Substitutions in an antibody Fv against the sorting nexin-2 PX domain

The target is the PX domain of bovine sorting nexin-2: FDIEIGVSDPEKVGDGMNAYMAYRVTTKTSLSMFSKSEFSVKRRFSDFLGLHSKLASKYLHVGYIVPPAPEKSIVGMTKVKVGKEDSSSTEFVEKRRAALERYLQRTVKHPTLLQDPDLRQFLESSELPR

The starting antibody Fv is: VH: QVQLVQSGAEVKKPGSSVKVSCKASGYTFTFYNMHWVRQAPGQGLEWMGEIVLIIGTTDYNQRFKGRVTITADESTSTAYMELSSLRSEDTAVYYCARTGLYDNLGFDIWGQGTLVTVSS VL: DIVMTQTPLSLSVTPGQPASISCRSSQSLRTGFGSSGLHWYLQKPGQSPQLLIYEASFRASGVPDRFSGSGSGTDFTLKISRVEAEDVGVYYCMQSASSTGTFGQGTKLEIK

Co-folded model of the target and the binder:
């Protein structure tokens, strides 16, 4: 295998207006262009939107098939509430986690996108780009 | 269709309280968070607070110093905002507005607004 | 609280001409990788605000492509490539990068 992506360990961060769900993005790779064979970072939903925006701005106008951005809405959920946490909140998080995972898995399989420095920074860097 | 319908205009005396309702329809109430935003006449917008409907927690703008209480009734898909110890400067249009679960990506649906007039 | 400053506070535009509104924040609105907690609303006369742009650059559903947002960090811009009569109203930027959301003071757009 050349590269495998996992999105795991959802964690709610913060309260109020800027609260969000963070996900662990884990990369396992044999590709020499990465400094480690396994590494991970924490990313939030809007980070995936930011990555998509960067890739789309570079590659869509030249005809590459850039995977569509993850949907901000999740359909088909069933609400079930148990205590203060409920299965609808878990279902939302799981469906989003899976969609984010699929987005990255599709993106790294594109040879041109895989070479893009913003994608590599998204996967490797724990610091925000400038 | 997706909409938020608020209760009607109110006239209040200083020192009293007001409770504005916001009834949601056309979507699953608890899959979104509800916010309250006010606009004094001829002025801009001011965020008051939110309720995370799926778990029932609230967060408030400290500027209101405990005068605002946001609640919801899931069985009627209705959120409420109560503002106590009213002052003349609380005269404003009060809006409810929703955002998606867990990540604030803007308020995509707003209520029609409720004018609250505070005068002696 | 994060202070949001809009310029200009008012503008008058001939139909078909471009318009540009600036929003500056007192501290960075960066929320992650390439993302900023900055949103734009239009309040048409006598109406509730409506979402135009979220996360600095993403158009909300149903918003025409003549509207575009850009910027990062502390400086953001809303552009209308060709102003139409229906674009009249007050434009607000809003930040969700801190626990207390705040709005800019608004920019009134009129047709000349």
């Amino acid at each position: 295998f050349d590269i495998e992506i996992g999105v795991s360990d959802p964690e709610k961060v913060g309260d109020g207006m800027n609260a969000y769900m963070a996900y662990r993005v884990t990369t396992k790779t044999s590709l020499s262009m990465f400094s480690k064979s396994e590494f991970s970072v924490k990313r939030r939903f809007s980070d995936f939107l930011g990555l998509h925006s960067k890739l789309a701005s570079k590659y869509l106008h030249v005809g590459y098939i850039v995977p569509p951005a993850p949907e901000k809405s999740i359909v088909g959920m069933t609400k079930v509430k148990v205590g203060k946490e409920d299965s609808s909140s878990t279902e939302f998080v799981e469906k989003r986690r899976a969609a984010l995972e699929r987005y990255l898995q599709r993106t790294v399989k594109h040879p041109t996108l895989l070479q893009d420095p913003d994608l590599r920074q998204f996967l490797e860097s724990s610091e925000l780009p400038r | 269709q997706v909409q938020l319908v608020q209760s009607g205009a109110e006239v209040k005396k200083p020192g009293s309280s007001v409770k504005v309702s916001c009834k949601a329809s056309g979507y699953t109430f608890t899959f979104y968070n509800m916010h309250w935003v006010r606009q004094a006449p001829g002025q801009g917008l001011e965020w008051m607070g939110e309720i995370v409907l799926i778990i029932g927690t609230t967060d408030y703008n400290q500027r209101f110093k405990g005068r605002v209480t946001i609640t919801a009734d899931e069985s009627t898909s209705t959120a409420y905002m109560e503002l106590s110890s009213l002052r003349s400067e609380d005269t404003a249009v009060y809006y409810c507005a929703r955002t998606g679960l867990y990540d604030n990506l803007g308020f995509d649906i707003w209520g029609q607004g409720t004018l609250v007039t505070v005068s002696s | 609280d994060i202070v949001m400053t809009q310029t200009p506070l008012s503008l008058s535009v001939t139909p078909g001409q471009p318009a540009s509104i600036s929003c500056r924040s007192s501290q960075s609105l960066r929320t992650g990788f390439g993302s900023s907690g900055l949103h734009w609303y239009l309040q048409k006369p006598g109406q509730s605000p409506q979402l135009l742009i979220y996360e600095a650059s993403f158009r909300a559903s149903g918003v025409p492509d003549r509207f575009s947002g850009s910027g990062s960090g502390t400086d953001f811009t809303l552009k209308i490539s060709r102003v139409e009569a229906e674009d009249v109203g007050v434009y607000y930027c809003m930040q969700s990068a801190s626990s207390t959301g705040t709005f800019g003071q608004g920019t009134k757009l009129e047709i000349k």

Binder residues carry H: for the heavy chain or L: for the light chain, and target residues have no prefix. Numbering is sequential along each chain. The structures are models, so every effect on binding drawn from them is a prediction.

In the starting complex, a target loop places Met17 between the two antibody chains. CDR-H3 lies against Met21, Phe45, Phe92 and Val93, a nonpolar surface bordered by Lys12, Arg44 and Arg96. CDR-L1 reaches the helix bearing Asp47, Leu51 and Lys54, along with Phe122 and the C-terminal tail. Each mutant is made from, and compared with, the working design, meaning the best so far.

1. L:Phe33 to Leu replaces a CDR-L1 ring that rests against Asp47, Leu51, Lys54, Asp118, Gln121, Phe122 and Pro129. The substitution is predicted to be harmless, but brings no gain and is not kept. Leucine preserves the backbone hydrogen bond to Asp47 and touches Leu51, Phe122, Leu128 and Pro129, so a smaller hydrophobe seems adequate in this setting.

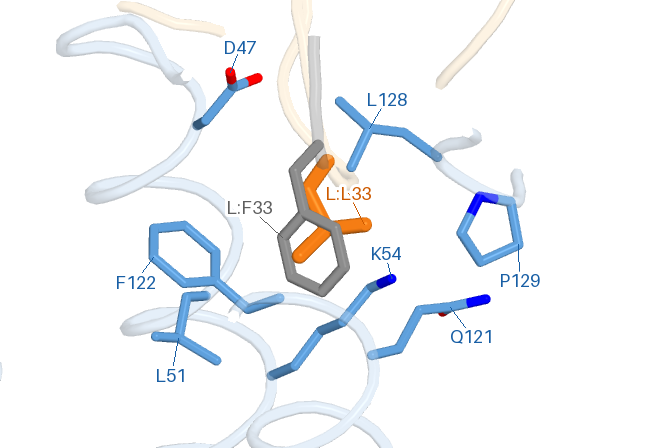
L:Phe33 to Leu near Asp47, Leu51 and Phe122, with the old side chain gray, the new one orange and target residues blue. Dashes in these pictures mark polar contacts in a single prediction; only those that persist from model to model count as bonds in the text.

2. This mutant combines L:Thr31 to Ser, L:Ser96 to Thr and L:Ser99 to Gly. The threonine only grazes Arg44, Ser46 and Asp47, while both serines contact Met17. Predicted binding is about the same, and the working design stands. L:Ser31 hydrogen-bonds to Ser46 and L:Thr96 still meets Met17, but L:Gly99 loses its backbone bond to Met17. Small gains and losses may cancel.

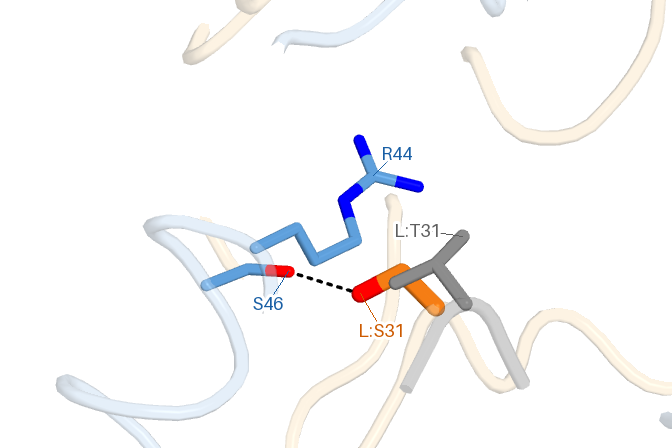
L:Thr31 to Ser beside Arg44 and Ser46.

3. H:Tyr102 to Lys alters a CDR-H3 residue that covers Lys12, Met21, Phe92 and Val93 and hydrogen-bonds to Ser89. The mutant is predicted to bind more weakly and is dropped. Lysine still reaches the nonpolar residues and bonds to Ser87, but its positive charge is probably unwelcome near Lys12 and Arg96.

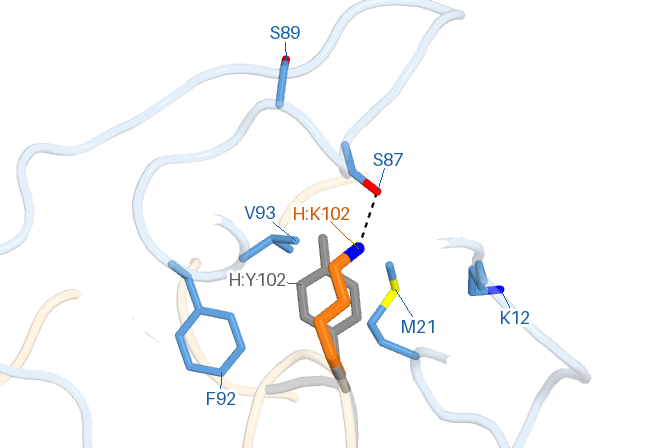
H:Tyr102 to Lys among Lys12, Met21, Phe92 and Val93.

4. H:Asp103 to Trp replaces a carboxylate that forms salt bridges with Arg44 and Arg96. The modelled interaction gets much weaker, so aspartate stays. The indole lies against Phe92 and Arg96, but both bridges are gone. Added nonpolar surface apparently cannot make up for charge pairing in this basic patch.

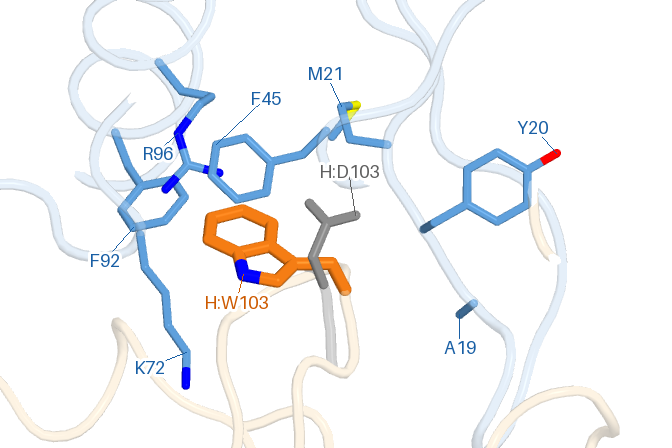
H:Asp103 to Trp near Phe45, Phe92 and Arg96.

5. H:Glu50 to Thr, H:Asp103 to Met and L:Phe33 to Lys come together, at residues that contact Gly16, the two arginines and the Leu51/Phe122 surface respectively. This mutant is predicted to bind far worse and is discarded. Its placement on the target is too uncertain for contacts to be read. Losing the aspartate plausibly contributes, given mutant 4.

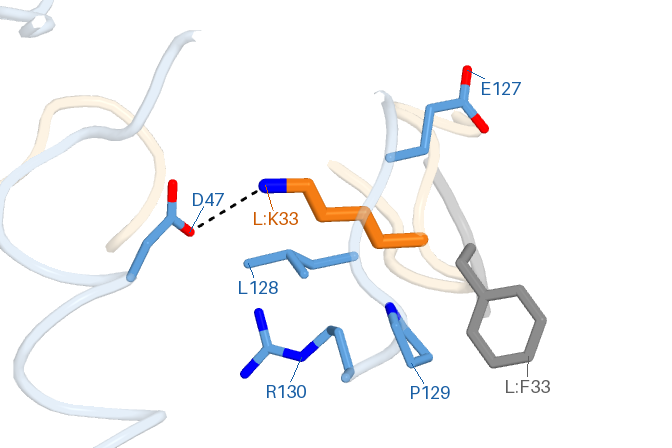
L:Phe33 to Lys near Asp47, Glu127 and Leu128, with the old binder laid onto the new pose.

6. H:Tyr102 to Phe is paired with L:Phe33 to Leu, changing the rings that face Met21 and Leu51 respectively. The modelled interaction holds steady, and neither is adopted. H:Phe102 loses the Ser89 hydrogen bond but retains Lys12, Met21 and Val93, while the leucine still covers Leu51 and Phe122. The tyrosine hydroxyl looks dispensable.

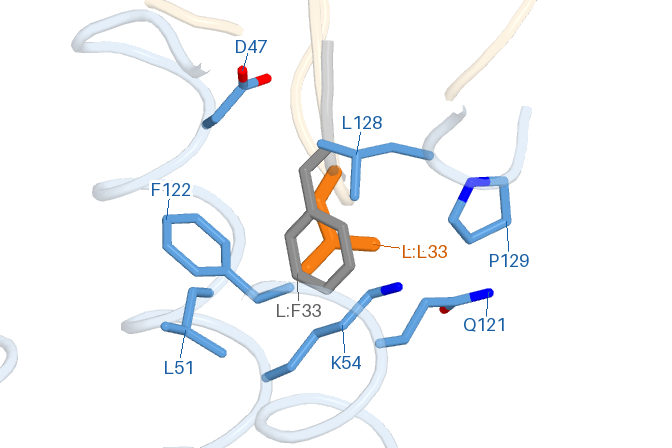
L:Phe33 to Leu against Leu51, Lys54 and Phe122.

7. L:Arg30 to Leu and L:Gly32 to Ala both fall in CDR-L1. The arginine touches Leu128 and Arg130 and bonds to the Pro129 backbone, whereas the glycine makes little contact. The pair is predicted to bind slightly more tightly and enters the working design. L:Leu30 has no lasting partner, but L:Ala32 fits against Arg44, Ser46 and Asp47, and the L:Thr31 backbone bonds to Arg44. That fit may outweigh the lost tail contacts, though neither substitution is tested alone.

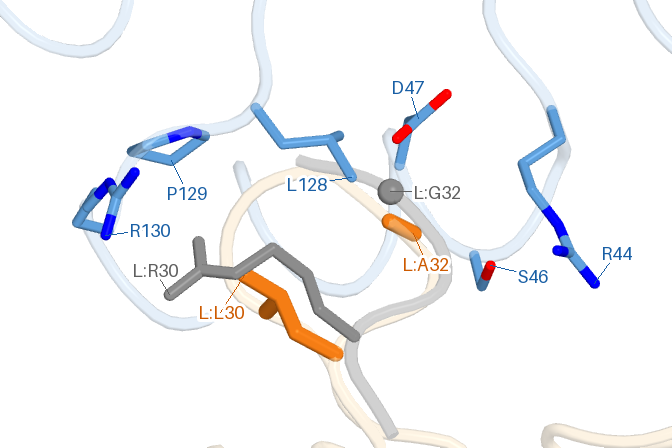
L:Gly32 to Ala and L:Arg30 to Leu, with Arg44, Asp47, Leu128 and Pro129.

8. H:Asn104 to Gln lengthens a CDR-H3 side chain that just brushes Met17. The substitution is predicted to be harmful and is left out. Glutamine contacts Met17 and bonds to the Gly16 backbone, while H:Glu50 loses a hydrogen bond to the Met17 backbone. The extra length may disturb how this target loop is seated.

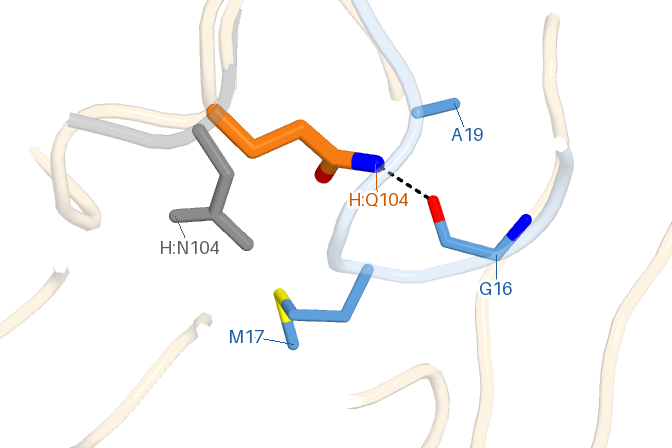
H:Asn104 to Gln beside Gly16, Met17 and Ala19.

9. Here the substitutions are L:Phe33 to Asp, L:Phe58 to Trp and L:Ser98 to Gln. L:Phe33 covers Leu51 and Phe122, L:Phe58 in CDR-L2 meets Leu49 and Ser53, and L:Ser98 skims Met17 and Asn18. The mutant is predicted to bind worse and is set aside. The binder shifts, with L:Asp33 pairing with Arg44 and Arg130 but approaching the like-charged Asp47, and L:Trp58 lying on Gly50 and Lys54. Loss of the hydrophobe at L:33 is one possible cause.

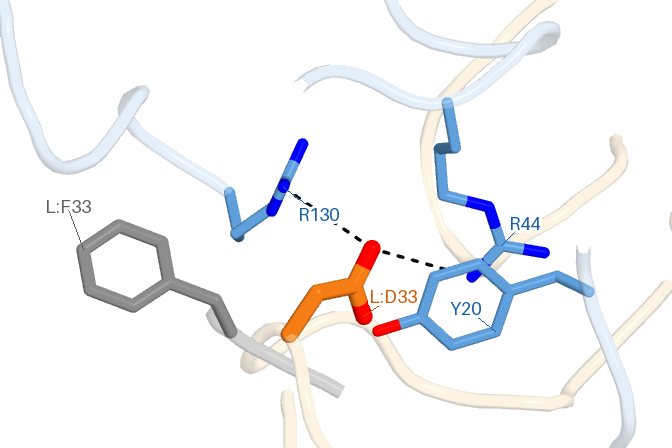
L:Phe33 to Asp near Tyr20, Arg44 and Arg130, with the old binder laid onto the new pose.

10. H:Tyr102 to Phe, now alone, removes the hydroxyl from the ring on Lys12, Met21 and Val93. Predicted binding is essentially unchanged, and tyrosine remains. Phenylalanine keeps those contacts and the backbone hydrogen bond with Met21, again suggesting that the hydroxyl adds little.

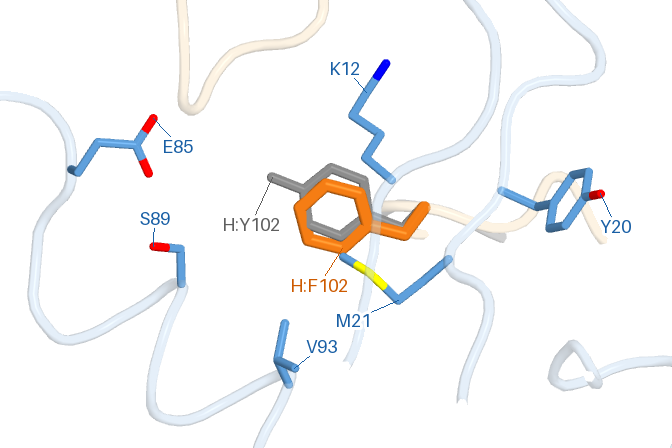
H:Tyr102 to Phe among Lys12, Met21, Ser89 and Val93.

11. H:Leu101 to Phe and H:Tyr102 to Ser change the leucine on Phe92 and its neighbour on Lys12, Met21 and Val93. Together they are predicted to be harmless, though they are not retained. H:Phe101 makes only glancing contacts, while H:Ser102 keeps the Met21 backbone bond and hydrogen-bonds to Arg96. A ring at H:102 seems unnecessary, at least in this pairing.

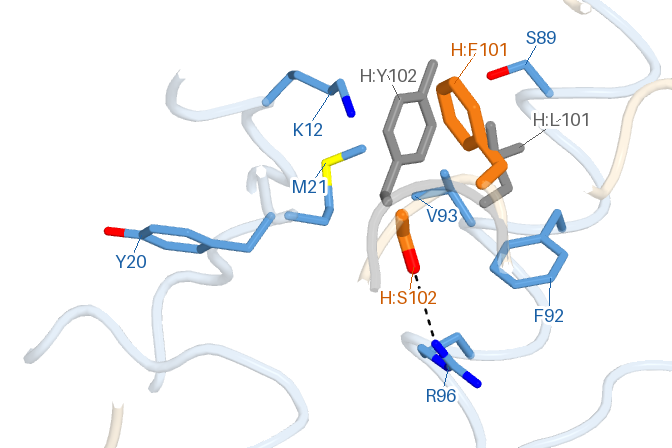
H:Tyr102 to Ser and H:Leu101 to Phe near Met21, Phe92 and Arg96.

12. H:Leu101 to Lys, L:Phe33 to Leu and L:Gly101 to Ala alter residues on Phe92, on the Leu51/Phe122 surface and at the edge of Met17, respectively. The modelled interaction gets weaker, and none is kept. In a shifted pose, the lysine pairs with Asp86, the alanine meets Met17, and L:Leu33 moves to Tyr20, Arg43 and Arg44. The new salt bridge apparently fails to offset the rearrangement.

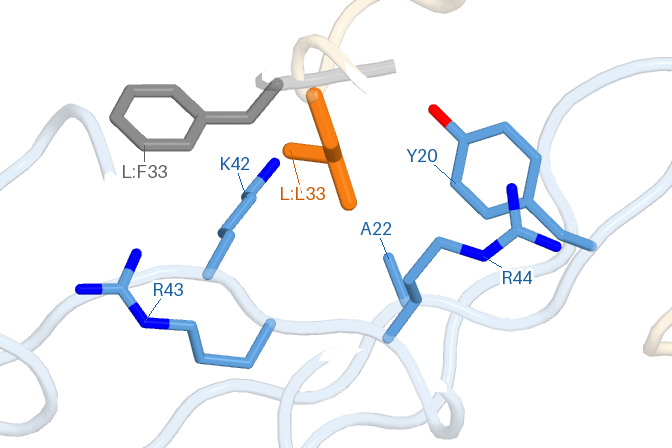
L:Phe33 to Leu near Tyr20, Arg43 and Arg44, with the old binder laid onto the new pose.

13. L:Phe33 to Leu alone trims the ring on Leu51 and Phe122, this time in a loop carrying L:Leu30 and L:Ala32. It is predicted to bind slightly more weakly, so phenylalanine stays. The pose shifts, and leucine gives up the Asp47 backbone bond to settle by Tyr20, Arg43 and Arg44. The contrast with mutant 1 suggests that tolerance here depends on the rest of the loop.

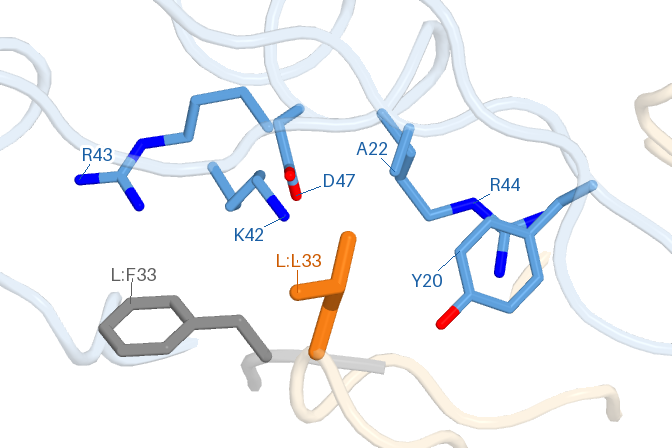
L:Phe33 to Leu with Tyr20, Arg43, Arg44 and Asp47, the old binder laid onto the new pose.

14. L:Gly34 to Tyr puts a ring where glycine scarcely reaches Gly50, Lys54 and Pro129. The modelled interaction is about as strong as before, and the working design stands. Tyrosine contacts Gly50, Leu51, Lys54 and Phe122 and forms hydrogen bonds with Asp47 and Asp118. Meanwhile H:Phe31 trades Gly76, Glu91 and Phe92 for Met77, so losses elsewhere may offset the local gain.

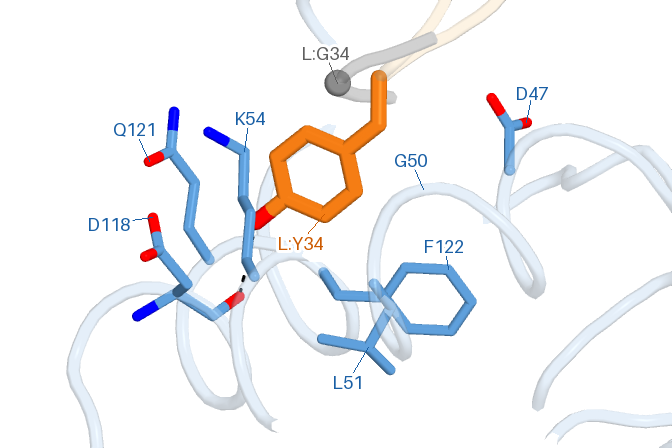
L:Gly34 to Tyr among Leu51, Lys54, Asp118 and Phe122.

15. L:Leu30 to Tyr accompanies L:Ser98 to Pro. The leucine has no persistent contact, and the serine lies at the fringe of Met17 and Asn18. The pair is predicted to be very harmful and is dropped. Tyrosine hardly engages the target, and although the proline backbone bonds to Asn18, H:His35 loses Met17 and H:Glu50 loses its hydrogen bond there. Proline may distort the Met17 pocket, but the two effects are not separated.

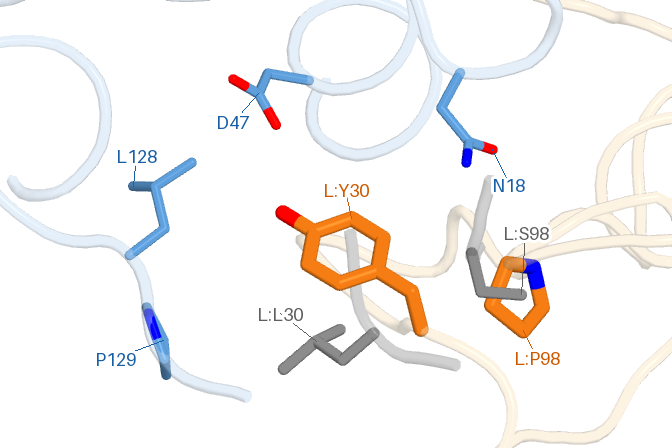
L:Ser98 to Pro and L:Leu30 to Tyr, with Asn18, Asp47 and Leu128.

16. L:Phe58 to Ile replaces the ring lying on Leu49 and Ser53. The substitution is predicted to be neutral and is not taken forward. Isoleucine keeps only Leu49, which suggests that a modest nonpolar contact is enough here.

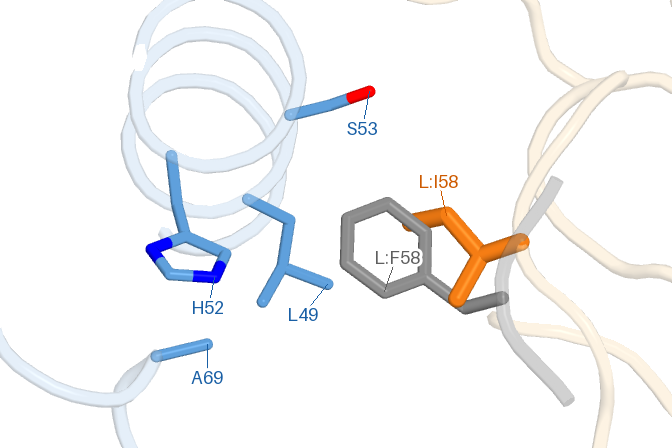
L:Phe58 to Ile beside Leu49 and Ser53.

17. H:Tyr32 to Gly removes a CDR-H1 ring that only grazes Ser73 and Ile74. This mutant is predicted to bind better and becomes the working design. Glycine makes no stable contact, and H:Phe31 loses Gly76, so the contacts do not explain the gain. Less bulk or a freer backbone might let the loop settle.

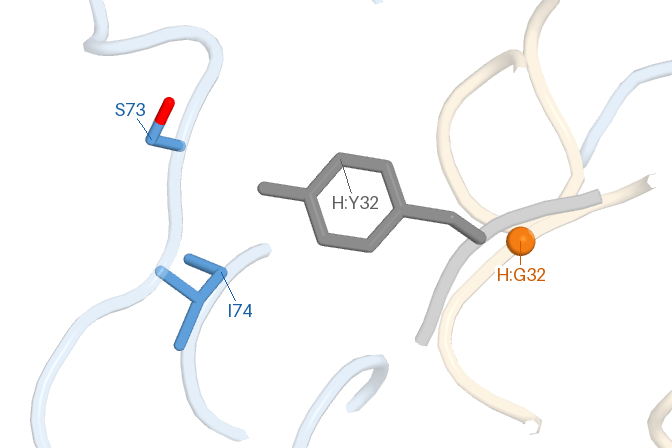
H:Tyr32 to Gly near Ser73 and Ile74.

18. L:Leu30 to Arg and L:Ala32 to Gly restore the starting residues, alongside L:Gly34 to Phe. The alanine sits against Arg44, Ser46 and Asp47, while the other two touch the target only lightly. The modelled interaction gets stronger, and all three are carried forward. L:Phe34 covers Gly50, Leu51, Lys54, Asp118, Phe122 and Pro129, with a backbone bond to Asp47. L:Phe33 gives up Leu51 and lies toward the tail, where L:Arg30 again bonds to Pro129. Adjacent rings may fill this surface more fully, but tyrosine at L:34 gave no predicted gain in another background, so phenylalanine cannot take sole credit.

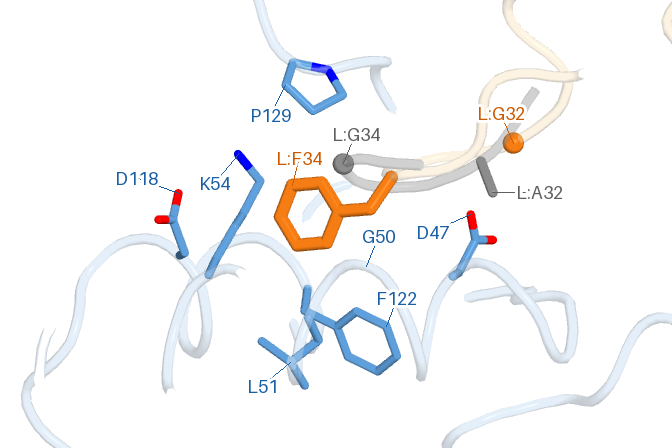
L:Gly34 to Phe and L:Ala32 to Gly, with Asp47, Leu51, Lys54 and Phe122.

19. L:Ser98 to Pro, on its own, changes the CDR-L3 residue that skims Met17 and Asn18. The mutant is predicted to bind more weakly, and serine stays. Proline makes equally little contact, but H:His35 loses Met17 and H:Ile54 loses Ser89, as in mutant 15. A stiffened loop probably alters how the Fv sits.

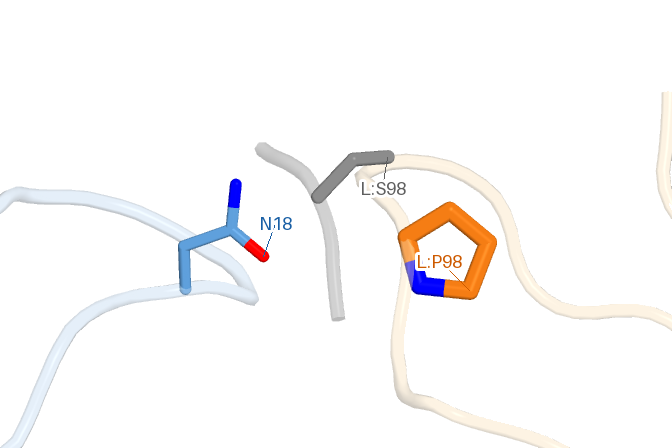
L:Ser98 to Pro beside Asn18.

The best design overall is mutant 18, which is predicted to bind far more tightly than the start, with a confidently modelled interface. Because the substitutions of mutant 7 are reversed, it differs from the start only by H:Tyr32 to Gly and L:Gly34 to Phe.

Its sequence is: VH: QVQLVQSGAEVKKPGSSVKVSCKASGYTFTFGNMHWVRQAPGQGLEWMGEIVLIIGTTDYNQRFKGRVTITADESTSTAYMELSSLRSEDTAVYYCARTGLYDNLGFDIWGQGTLVTVSS VL: DIVMTQTPLSLSVTPGQPASISCRSSQSLRTGFFSSGLHWYLQKPGQSPQLLIYEASFRASGVPDRFSGSGSGTDFTLKISRVEAEDVGVYYCMQSASSTGTFGQGTKLEIK

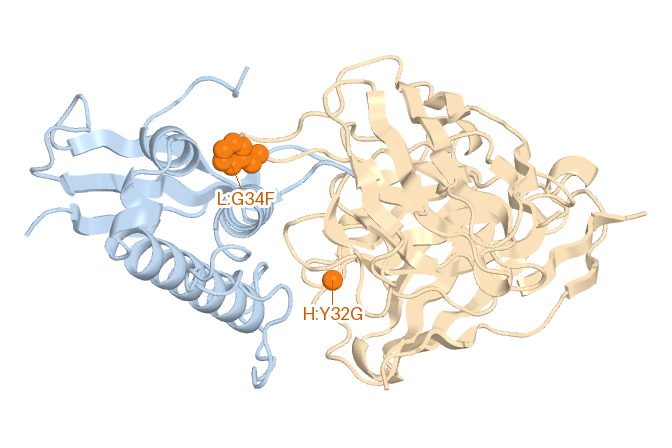
The whole final complex, with the target pale blue, the binder pale orange and side chains that differ from the start as orange spheres.

The predictions favor a binder that holds three areas of this target. Met17 sits in a largely nonpolar pocket formed by H:His35, H:Trp47, H:Phe107, L:Met94 and L:Ser96, with hydrogen bonds securing its backbone. The basic patch at Arg44 and Arg96 favors aspartate at H:103, next to an uncharged H:102 that lies on Met21. The surface from Leu51 to Phe122 and the tail favors hydrophobic side chains, best of all phenylalanines at L:33 and L:34 in a loop with L:Arg30 and L:Gly32, its backbone bonded to Asp47. Beyond these areas, glycine is preferred to tyrosine at H:32, and L:58 accepts either phenylalanine or isoleucine.

The same predictions argue against a nonpolar replacement for H:Asp103, lysine at H:102, glutamine at H:104 and proline at L:98. Charge at L:33 also looks unfavorable, although it appears only alongside other substitutions. New local contacts are an unreliable guide to predicted binding, since several mutants gain them while loosening the interface elsewhere.